# Fitting an antibody to a bacterial dehydratase

A lone cysteine sits in a charged loop of 4a-hydroxytetrahydrobiopterin dehydratase from Oleispira antarctica. That loop and the neighboring helices formed the site for an antibody Fv, which a script mutated, working each time from the best design so far, the baseline. All structures and binding changes here were computed, not measured.

Target: MRTINLYKELIMSCDAKKLDNLTSEDIPEGWKIKEVTGIGQLVKEFKFKNFVTAMHFSNEIAELAELHNHHPMIISEWGKVTLYWWTHTAKGVSALDIKLAQLSDELSTS

Starting antibody: VH: QVQLQQPGAELVKPGASVKLSCKASGYTSTLYRIHWVKQRPGHGLEWIGEIIMDNGNANYNEKIQKKATLTADKSSSTAFMQLSSLTSEDSAVYYCARSDLTSGMDVWGAGTTVTVSS VL: DILLTQSPAILSVSPGERVSFSCRASQSIFKMLHWYQQRTNGSPRLLIKYASESMSGIPSRFSGSGSGTDFTLSINSVESEDIANYYCQQVLSSQVTFGSGTKLEIK

In silico complex, binder last:
Amino acid sequence: MRTINLYKELIMSCDAKKLDNLTSEDIPEGWKIKEVTGIGQLVKEFKFKNFVTAMHFSNEIAELAELHNHHPMIISEWGKVTLYWWTHTAKGVSALDIKLAQLSDELSTS
Amino acid sequence: QVQLQQPGAELVKPGASVKLSCKASGYTSTLYRIHWVKQRPGHGLEWIGEIIMDNGNANYNEKIQKKATLTADKSSSTAFMQLSSLTSEDSAVYYCARSDLTSGMDVWGAGTTVTVSS
Amino acid sequence: DILLTQSPAILSVSPGERVSFSCRASQSIFKMLHWYQQRTNGSPRLLIKYASESMSGIPSRFSGSGSGTDFTLSINSVESEDIANYYCQQVLSSQVTFGSGTKLEIK
């Protein structure tokens, strides 16, 4: 039992390796790579009608993050949410970050 | 246009291993996933796992007994799946399918029919 | 562990009829669901991504809807070339799963 859980955790972290050849064509529309303290991060701003709708979106992002055991930085402001996806162990952007960025876009249109 | 080429058939003996290939062509990037999907006769689709061509990261279906090992050769744009310790229950069509990092499996190979003969 | 239940297993309709395929998830998957068509002896083909986004080249008679746990693929006027198995797939989890499929037959 315990060994299986550890193996599962190690498997999940493998999808989190840094991508070597990332260009703007390889990331979801509207996202960009921004260096924060020397680490590349996927960043996008989402616009909303007011603070309540911004917070609702942020809570949906939190649910997504918990399901993947992978967490973004979320800045919620009146009418705007800014998301940062990156992988600490990769010190940059991984394929998981790109998947979560795409899923974030799909949540913003529901 | 983007295509995935798979050999049509593989005949193998019980207990042996087989290595299936999936050659990608028409791509300008290595930032995509190659998925492997098993389909036994008269059955649905079973996801085996995926591999990212850029860095060789693989992720496997945790609910089935691991029989597959996924590898990638970026320089030849070819993904491989090795199936080990074959039994008759491994007789199936094995598809490879491509997704970019943001979308679903939008390109599929024709599949390789693996027959495990007694 | 996200289970996808497709019903019914077989749909039998006449040409020109409207048909709907049901896919139900065991938990909310938001809009993170894709639909595939597989004709006899063919490879699967992606029809609809993220519940409702039609892929390029897919006939306009195909459409998808739903979110959360209940999803529907529709063909508004069935044609003989639509004889196939139809599968839903969830992509919320890193553990990809497919539904069991619905076979479309035409009388």
């Amino acid at each position: 039992m315990r060994t299986i859980n550890l193996y599962k955790e190690l498997i999940m972290s493998c999808d989190a390796k840094k991508l070597d050849n990332l260009t703007s064509e390889d990331i979801p529309e509207g996202w960009k790579i921004k260096e924060v303290t020397g680490i590349g991060q996927l960043v996008k701003e989402f616009k909303f009608k007011n603070f309540v709708t911004a917070m609702h979106f942020s809570n949906e992002i939190a649910e997504l993050a918990e399901l993947h055991n992978h967490h973004p930085m979320i800045i919620s402001e009146w009418g705007k949410v800014t998301l940062y996806w990156w992988t600490h162990t990769a010190k940059g952007v991984s394929a998981l970050d790109i998947k979560l960025a795409q899923l974030s876009d799909e949540l913003s249109t529901s | 246009q983007v295509q995935l080429q798979q050999p049509g058939a593989e005949l193998v003996k019980p207990g042996a291993s087989v290595k299936l290939s999936c050659k990608a062509s028409g791509y300008t990037s290595t930032l995509y996933r190659i998925h492997w999907v098993k389909q036994r006769p008269g059955h649905g689709l079973e996801w085996i796992g995926e591999i990212i061509m850029d860095n060789g990261n693989a992720n496997y279906n945790e609910k089935i007994q691991k029989k597959a090992t996924l590898t990638a050769d970026k320089s030849s744009s070819t993904a491989f799946m090795q199936l080990s310790s074959l039994t008759s229950e491994d007789s199936a069509v094995y598809y490879c399918a491509r997704s970019d990092l943001t979308s679903g499996m939008d390109v599929w190979g024709a599949g390789t029919t693996v027959t495990v003969s007694s | 562990d996200i289970l996808l239940t497709q019903s019914p297993a077989i749909l039998s309709v006449s040409p020109g009829e409207r048909v709907s395929f049901s896919c139900r998830a065991s938990q909310s998957i938001f809009k993170m669901l894709h639909w595939y068509q597989q004709r006899t002896n063919g490879s699967p083909r992606l029809l609809i991504k993220y519940a409702s986004e039609s892929m390029s080249g897919i006939p306009s008679r195909f459409s998808g809807s739903g979110s959360g746990t209940d999803f529907t693929l529709s063909i508004n006027s069935v044609e003989s070339e639509d004889i196939a198995n139809y599968y839903c797939q969830q992509v919320l989890s890193s553990q990809v799963t497919f539904g069991s499929g619905t076979k479309l037959e035409i009388k």

Numbering runs sequentially along each chain. Antibody residues are marked VH or VL, and unmarked residues belong to the target.

1. The short version for glutamate in place of VH Asp54, phenylalanine in place of VH Asn57 and valine in place of VL Leu92: likely worse binding. The original residues had hydrogen-bonded to the backbones of Asp20, Cys14 and His68, respectively. No reliable pose emerged, and no single mutation could be blamed.

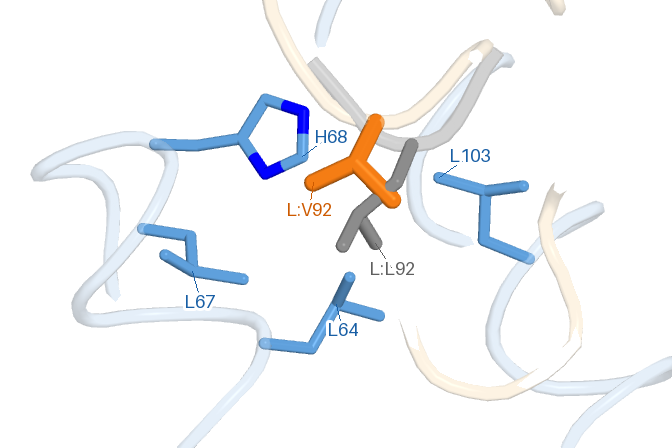
Valine in place of VL Leu92 near Leu67 and His68, with the old side chain gray, the new one orange and target residues blue. Here and below, any dashes link polar atoms that lie close in one sampled model; the text follows the consensus of the predictions, so the two can differ.

2. With glutamate in place of VL Leu92, predicted engagement was greatly reduced. The leucine, in CDR-L3, had rested against Leu67. The model could not settle on a pose, plausibly because a charge is costly beside a greasy helix surface.

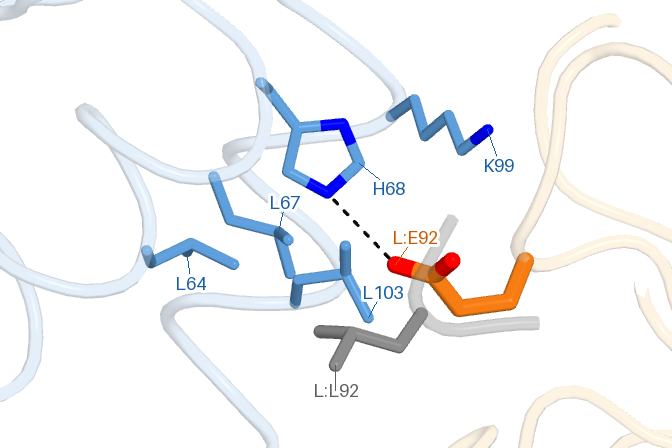
Glutamate in place of VL Leu92, near Leu64, Leu67 and His68.

3. Glycine in place of VH Leu31 was computed to be strongly negative for binding. This CDR-H1 leucine had covered Leu19, Leu22 and Asp26. Removing its side chain probably stripped away useful packing, and the placement of the antibody became uncertain.

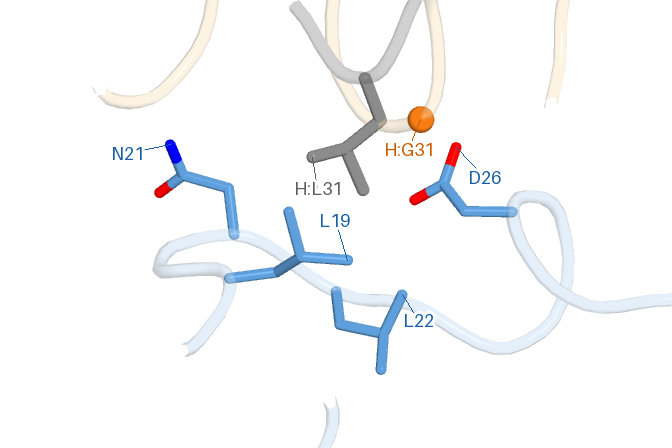
Glycine in place of VH Leu31, laid onto the earlier pose beside Leu19, Leu22 and Asp26.

4. Incorporating glutamine in place of VH Asn55 boosted predicted affinity. The asparagine had only grazed the target from CDR-H2. One carbon longer, glutamine lay against Lys17 and hydrogen-bonded to the backbone of Lys18. That apparently outweighed VH Leu31 losing Leu19 and VH Asp54 losing its bond to Asp20, where a repulsion also eased. This became the baseline.

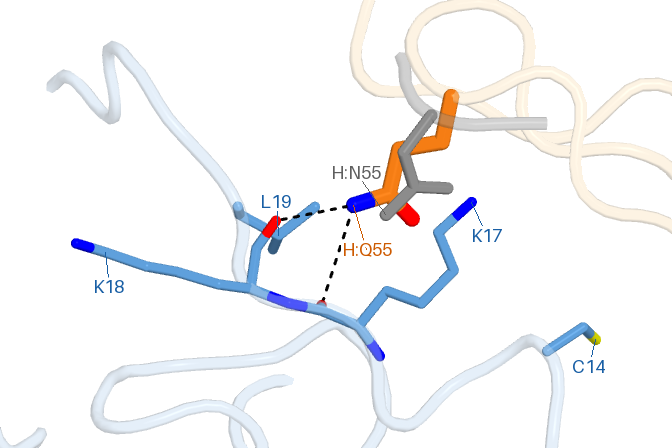
Glutamine in place of VH Asn55, beside Lys17, Lys18 and Leu19.

5. When phenylalanine went in place of VL Leu92, modelled binding went down. The ring met His68 and Leu103 but gave up Leu67 and the backbone bond to His68, while VL Met32 lost Glu106. Shape seemed to matter here as well as greasiness.

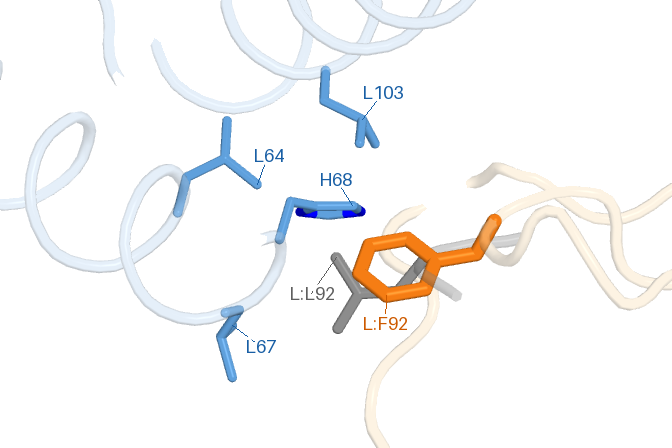
Phenylalanine in place of VL Leu92, near Leu67, His68 and Leu103.

6. Proline in place of VH Leu31, leucine in place of VL Phe30 and isoleucine in place of VL Val91 were likely very detrimental to binding. The first two positions had leaned on Asp26 and Leu107, while the third hardly reached the target. Without a credible pose, the cause stayed unclear.

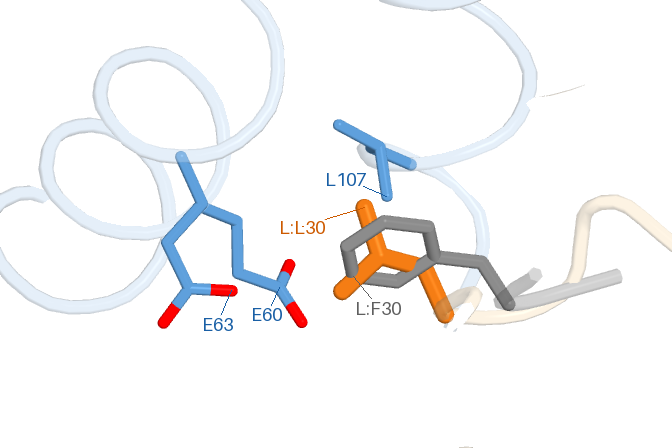
Leucine in place of VL Phe30, near Glu60, Glu63 and Leu107.

7. For glycine in place of VH Ser29, leucine in place of VH Arg33 and phenylalanine in place of VL Leu92, the forecast was weaker binding. The serine's hydrogen bond to Asp26 and the arginine's salt bridge to Asp15 vanished. The antibody shifted, and although the ring found Leu64 and Leu67, VH Gln55 lost its bond to Lys18.

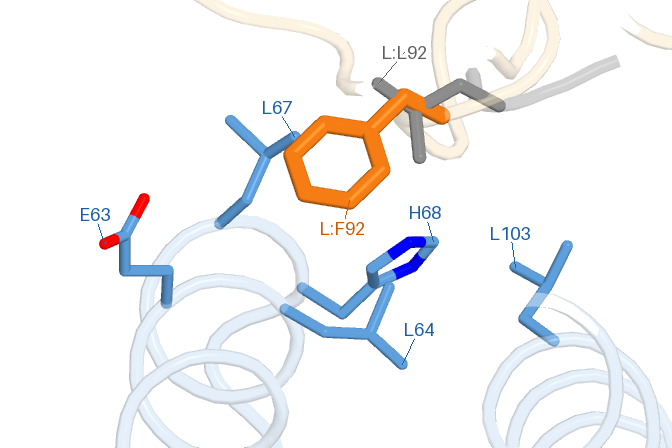
Phenylalanine in place of VL Leu92, near Leu64, Leu67 and His68.

8. With glutamate in place of VH Gln55, serine in place of VH Thr102 and asparagine in place of VL Lys31, predicted engagement fell sharply. The old residues had touched Lys17 and Lys18, Pro28 and Gln102, and Ser110, respectively. No dependable pose remained to separate the effects.

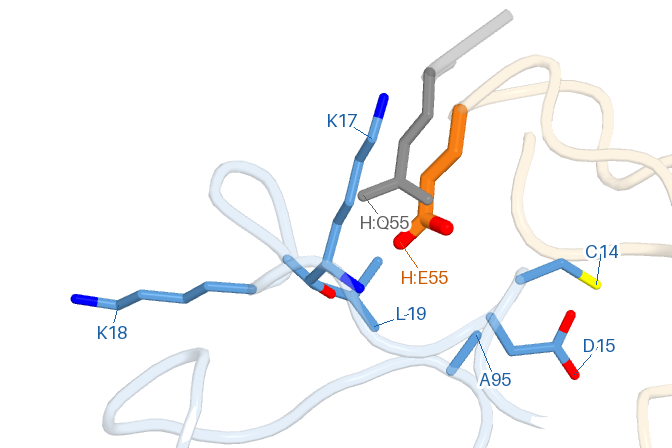
Glutamate in place of VH Gln55, near Asp15, Lys17 and Lys18.

9. Asparagine in place of VL Val91 came out strongly negative for computed binding. Neither residue did more than brush the target, so direct contacts explained little. Elsewhere, VH Gln55 lost Lys18, VL Met32 lost Leu107, and VH Arg33 approached the similarly charged Lys99. A nonpolar residue here may support the surrounding loops.

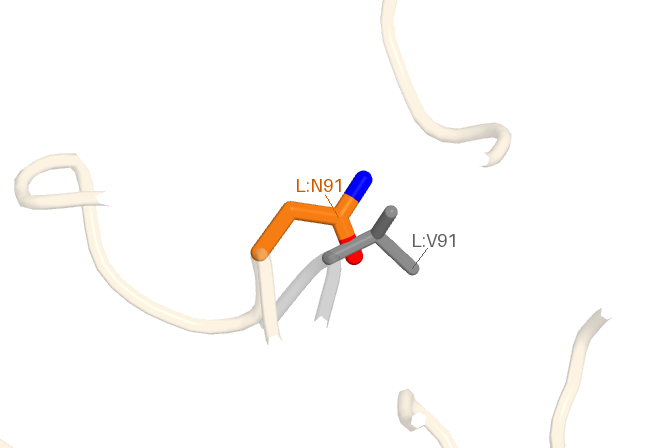
Asparagine in place of VL Val91, with no target residue close enough to draw.

10. Incorporating tyrosine in place of VH Leu31, arginine in place of VL Lys31 and isoleucine in place of VL Val91 raised predicted affinity. Where leucine had touched only Asp26, tyrosine covered Leu19 and Leu22 and hydrogen-bonded to the backbone of Asp20. Arginine traded contact with Ser110 for a salt bridge to Glu106 and hydrogen bonds to its backbone and Thr109. Isoleucine stayed peripheral. All three entered the baseline, their shares unresolved.

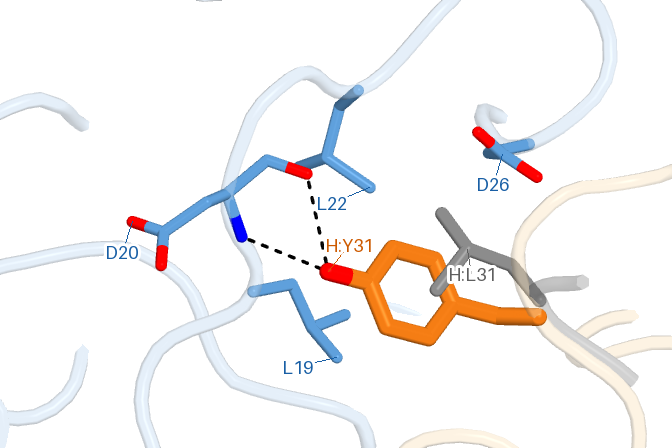
Tyrosine in place of VH Leu31, beside Leu19, Asp20 and Leu22.

11. With tryptophan in place of VL Phe30, proline in place of VL Leu92 and asparagine in place of VL Ser93, modelled binding declined. Tryptophan added a hydrogen bond to Glu60 and spread over Glu63, Leu64 and Leu67. However, position 92 lost its packing on Leu67, and position 93 its backbone bond to Lys99. The broader footprint apparently did not compensate.

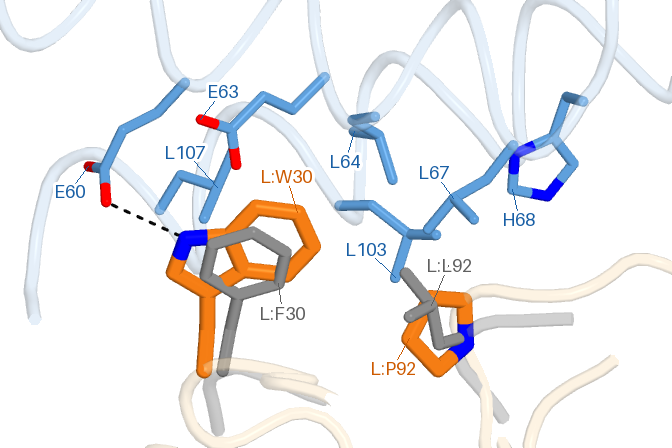
Tryptophan in place of VL Phe30 and proline in place of VL Leu92, near Glu60, Leu64, Leu67 and His68.

12. Lysine in place of VH Arg33 was likely neutral for binding. Both formed the salt bridge to Asp15, suggesting that either positive side chain would serve. The baseline kept arginine.

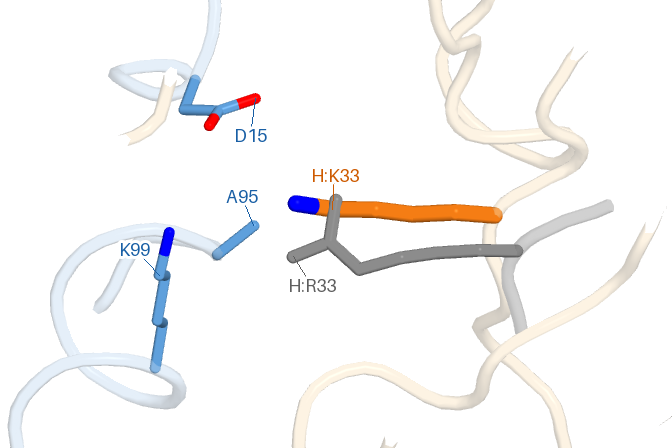
Lysine in place of VH Arg33, near Asp15 and Lys99.

13. The short version for tyrosine in place of VL Val96: likely better binding. Valine had made no lasting contact from CDR-L3, whereas the longer tyrosine hydrogen-bonded to Lys99, whose amine suits a hydroxyl partner. VL Ser94 also bonded to that lysine as VL Ser93 let go. The tyrosine was carried forward.

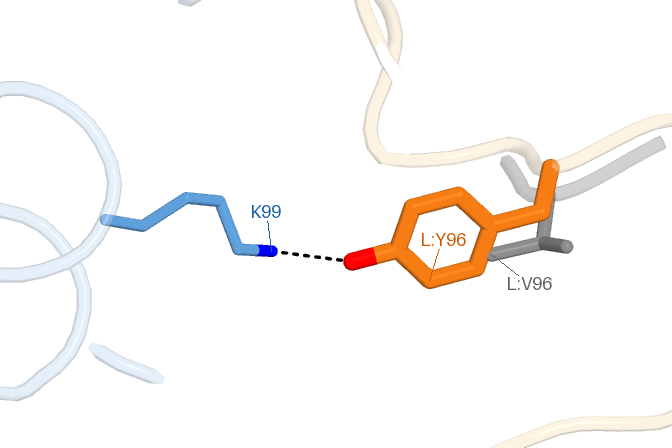
Tyrosine in place of VL Val96, beside Lys99.

14. With aspartate in place of VH Tyr31, predicted engagement dropped steeply, and no trustworthy pose was found. A short, charged side chain probably could not cover Leu19 and Leu22, and may have been repelled by Asp20 and Asp26.

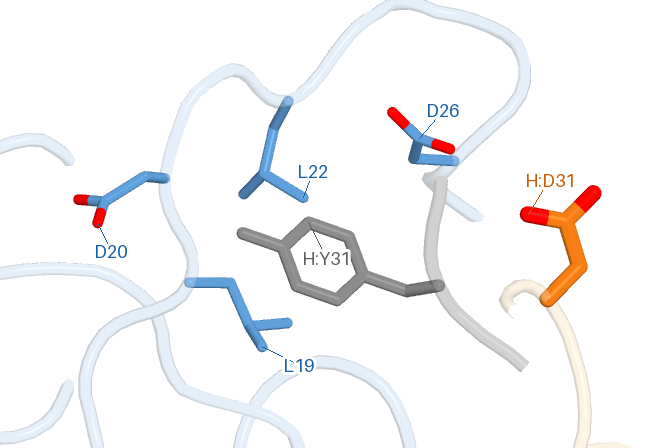
Aspartate in place of VH Tyr31, near Leu19, Asp20, Leu22 and Asp26.

15. Leucine in place of VH Tyr31, asparagine in place of VH Gln55 and proline in place of VL Tyr96 were computed to be heavily unfavorable for binding. Their hydrogen bonds to Asp20, Lys18 and Lys99 all disappeared, and leucine retreated to Asp26. VH Arg33 also lost its salt bridge to Asp15.

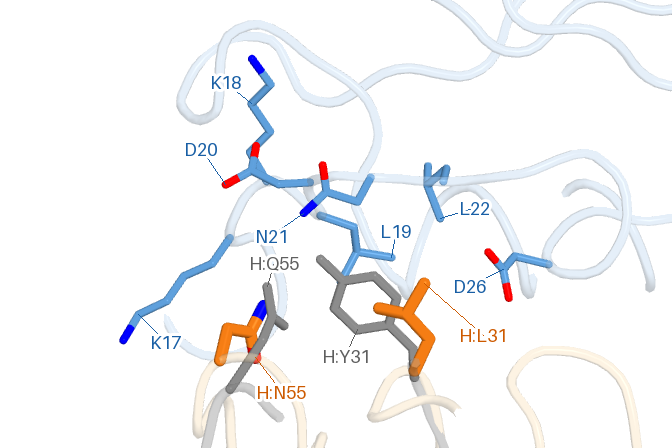
Leucine in place of VH Tyr31 and asparagine in place of VH Gln55, along the stretch from Lys17 to Asp26.

16. Incorporating isoleucine in place of VH Tyr31 reduced predicted affinity. It touched Leu22 and Asp26 but missed Leu19 and the Asp20 backbone. This single mutation suggested that tyrosine's reach and hydroxyl offered more than hydrophobicity alone.

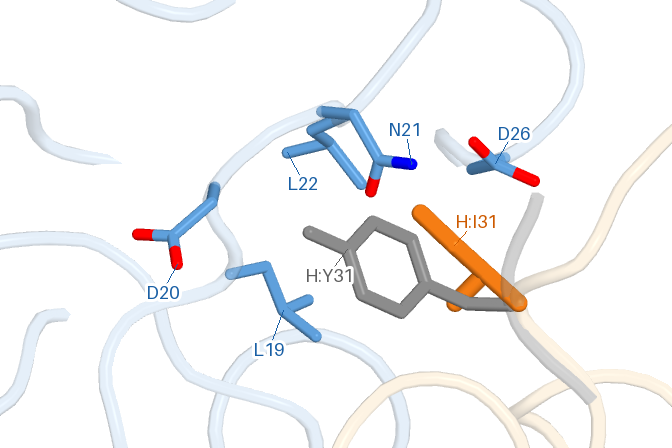
Isoleucine in place of VH Tyr31, near Leu19, Asp20, Leu22 and Asp26.

17. With leucine in place of VH Ile52 and histidines in place of VL Phe30 and VL Tyr50, modelled binding went up. VH position 52 remained marginal, and VL His30 kept Leu107 while releasing Glu60. VL His50, in CDR-L2, gave up Gln102 but added a hydrogen bond to Glu106. Elsewhere, VH Asn59 met Cys14 and VL Ile91 met Leu103. The trio joined the baseline, with no member individually creditable.

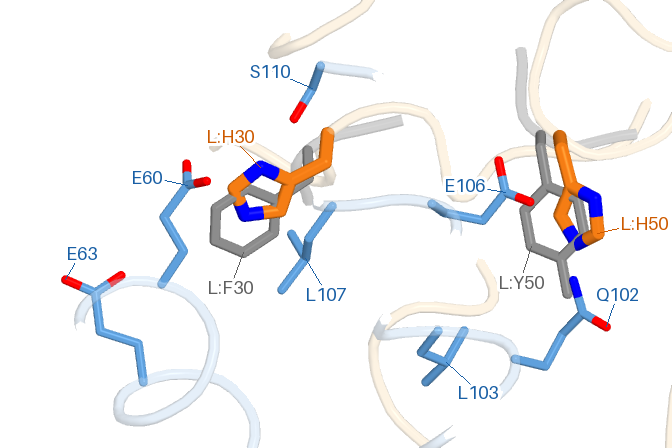
Histidines in place of VL Tyr50 and VL Phe30, near Gln102, Glu106 and Leu107.

18. Aspartate in place of VH Asn57 was likely neutral for binding. Its backbone hydrogen bond moved from Cys14 to Asp15, and it gained a salt bridge to Lys17. Repulsion from Asp15 and the loss of VH Asn59's contact with Cys14 may have cancelled that gain. Asparagine stayed.

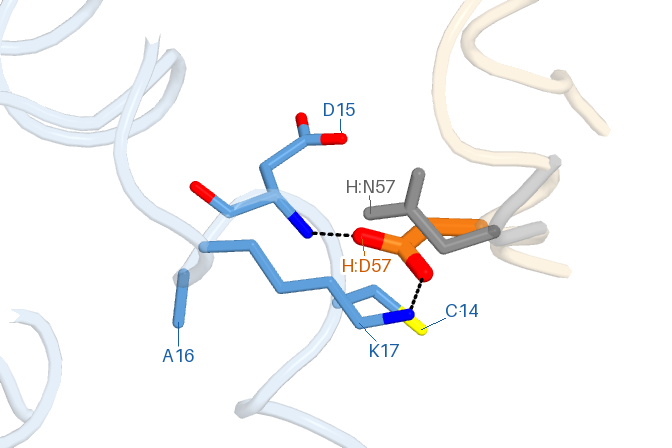
Aspartate in place of VH Asn57, near Cys14, Asp15 and Lys17.

Design 17 was the best overall, with a confidently modelled interface and far better predicted binding than the start. It carried VH Tyr31, Leu52 and Gln55, plus VL His30, Arg31, His50, Ile91 and Tyr96.

Final antibody: VH: QVQLQQPGAELVKPGASVKLSCKASGYTSTYYRIHWVKQRPGHGLEWIGEILMDQGNANYNEKIQKKATLTADKSSSTAFMQLSSLTSEDSAVYYCARSDLTSGMDVWGAGTTVTVSS VL: DILLTQSPAILSVSPGERVSFSCRASQSIHRMLHWYQQRTNGSPRLLIKHASESMSGIPSRFSGSGSGTDFTLSINSVESEDIANYYCQQILSSQYTFGSGTKLEIK

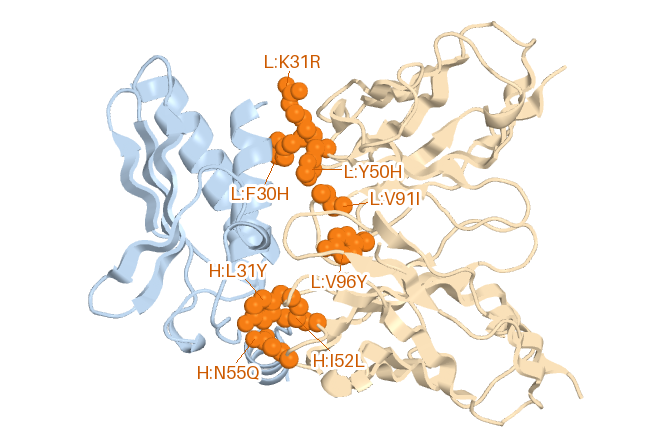
The final complex, with the target pale blue, the antibody pale orange and side chains that differ from the start as orange spheres.

Along the cysteine-bearing loop, the predictions favored side chains that both pack and reach the target's backbone: tyrosine at VH 31 for Leu19, Leu22 and Asp20, and glutamine at VH 55 for Lys17 and Lys18. Asp15 was served by arginine or lysine at VH 33, and Cys14 by VH Asn57.

On the helices, they favored polar partners for Lys99, namely VL Tyr96, VL Ser94 and a salt bridge from VH Glu50. Nonpolar packing came from VL Leu92 on Leu67, VL Met32 on Leu103 and Leu107, and VH Leu101 on Ile98. VL His50 bonded to Glu106, though it was never tested alone.

The predictions disfavored glycine, aspartate or isoleucine at VH 31, glutamate or phenylalanine at VL 92, and asparagine at VL 91, even though that position lay at the fringe of the interface.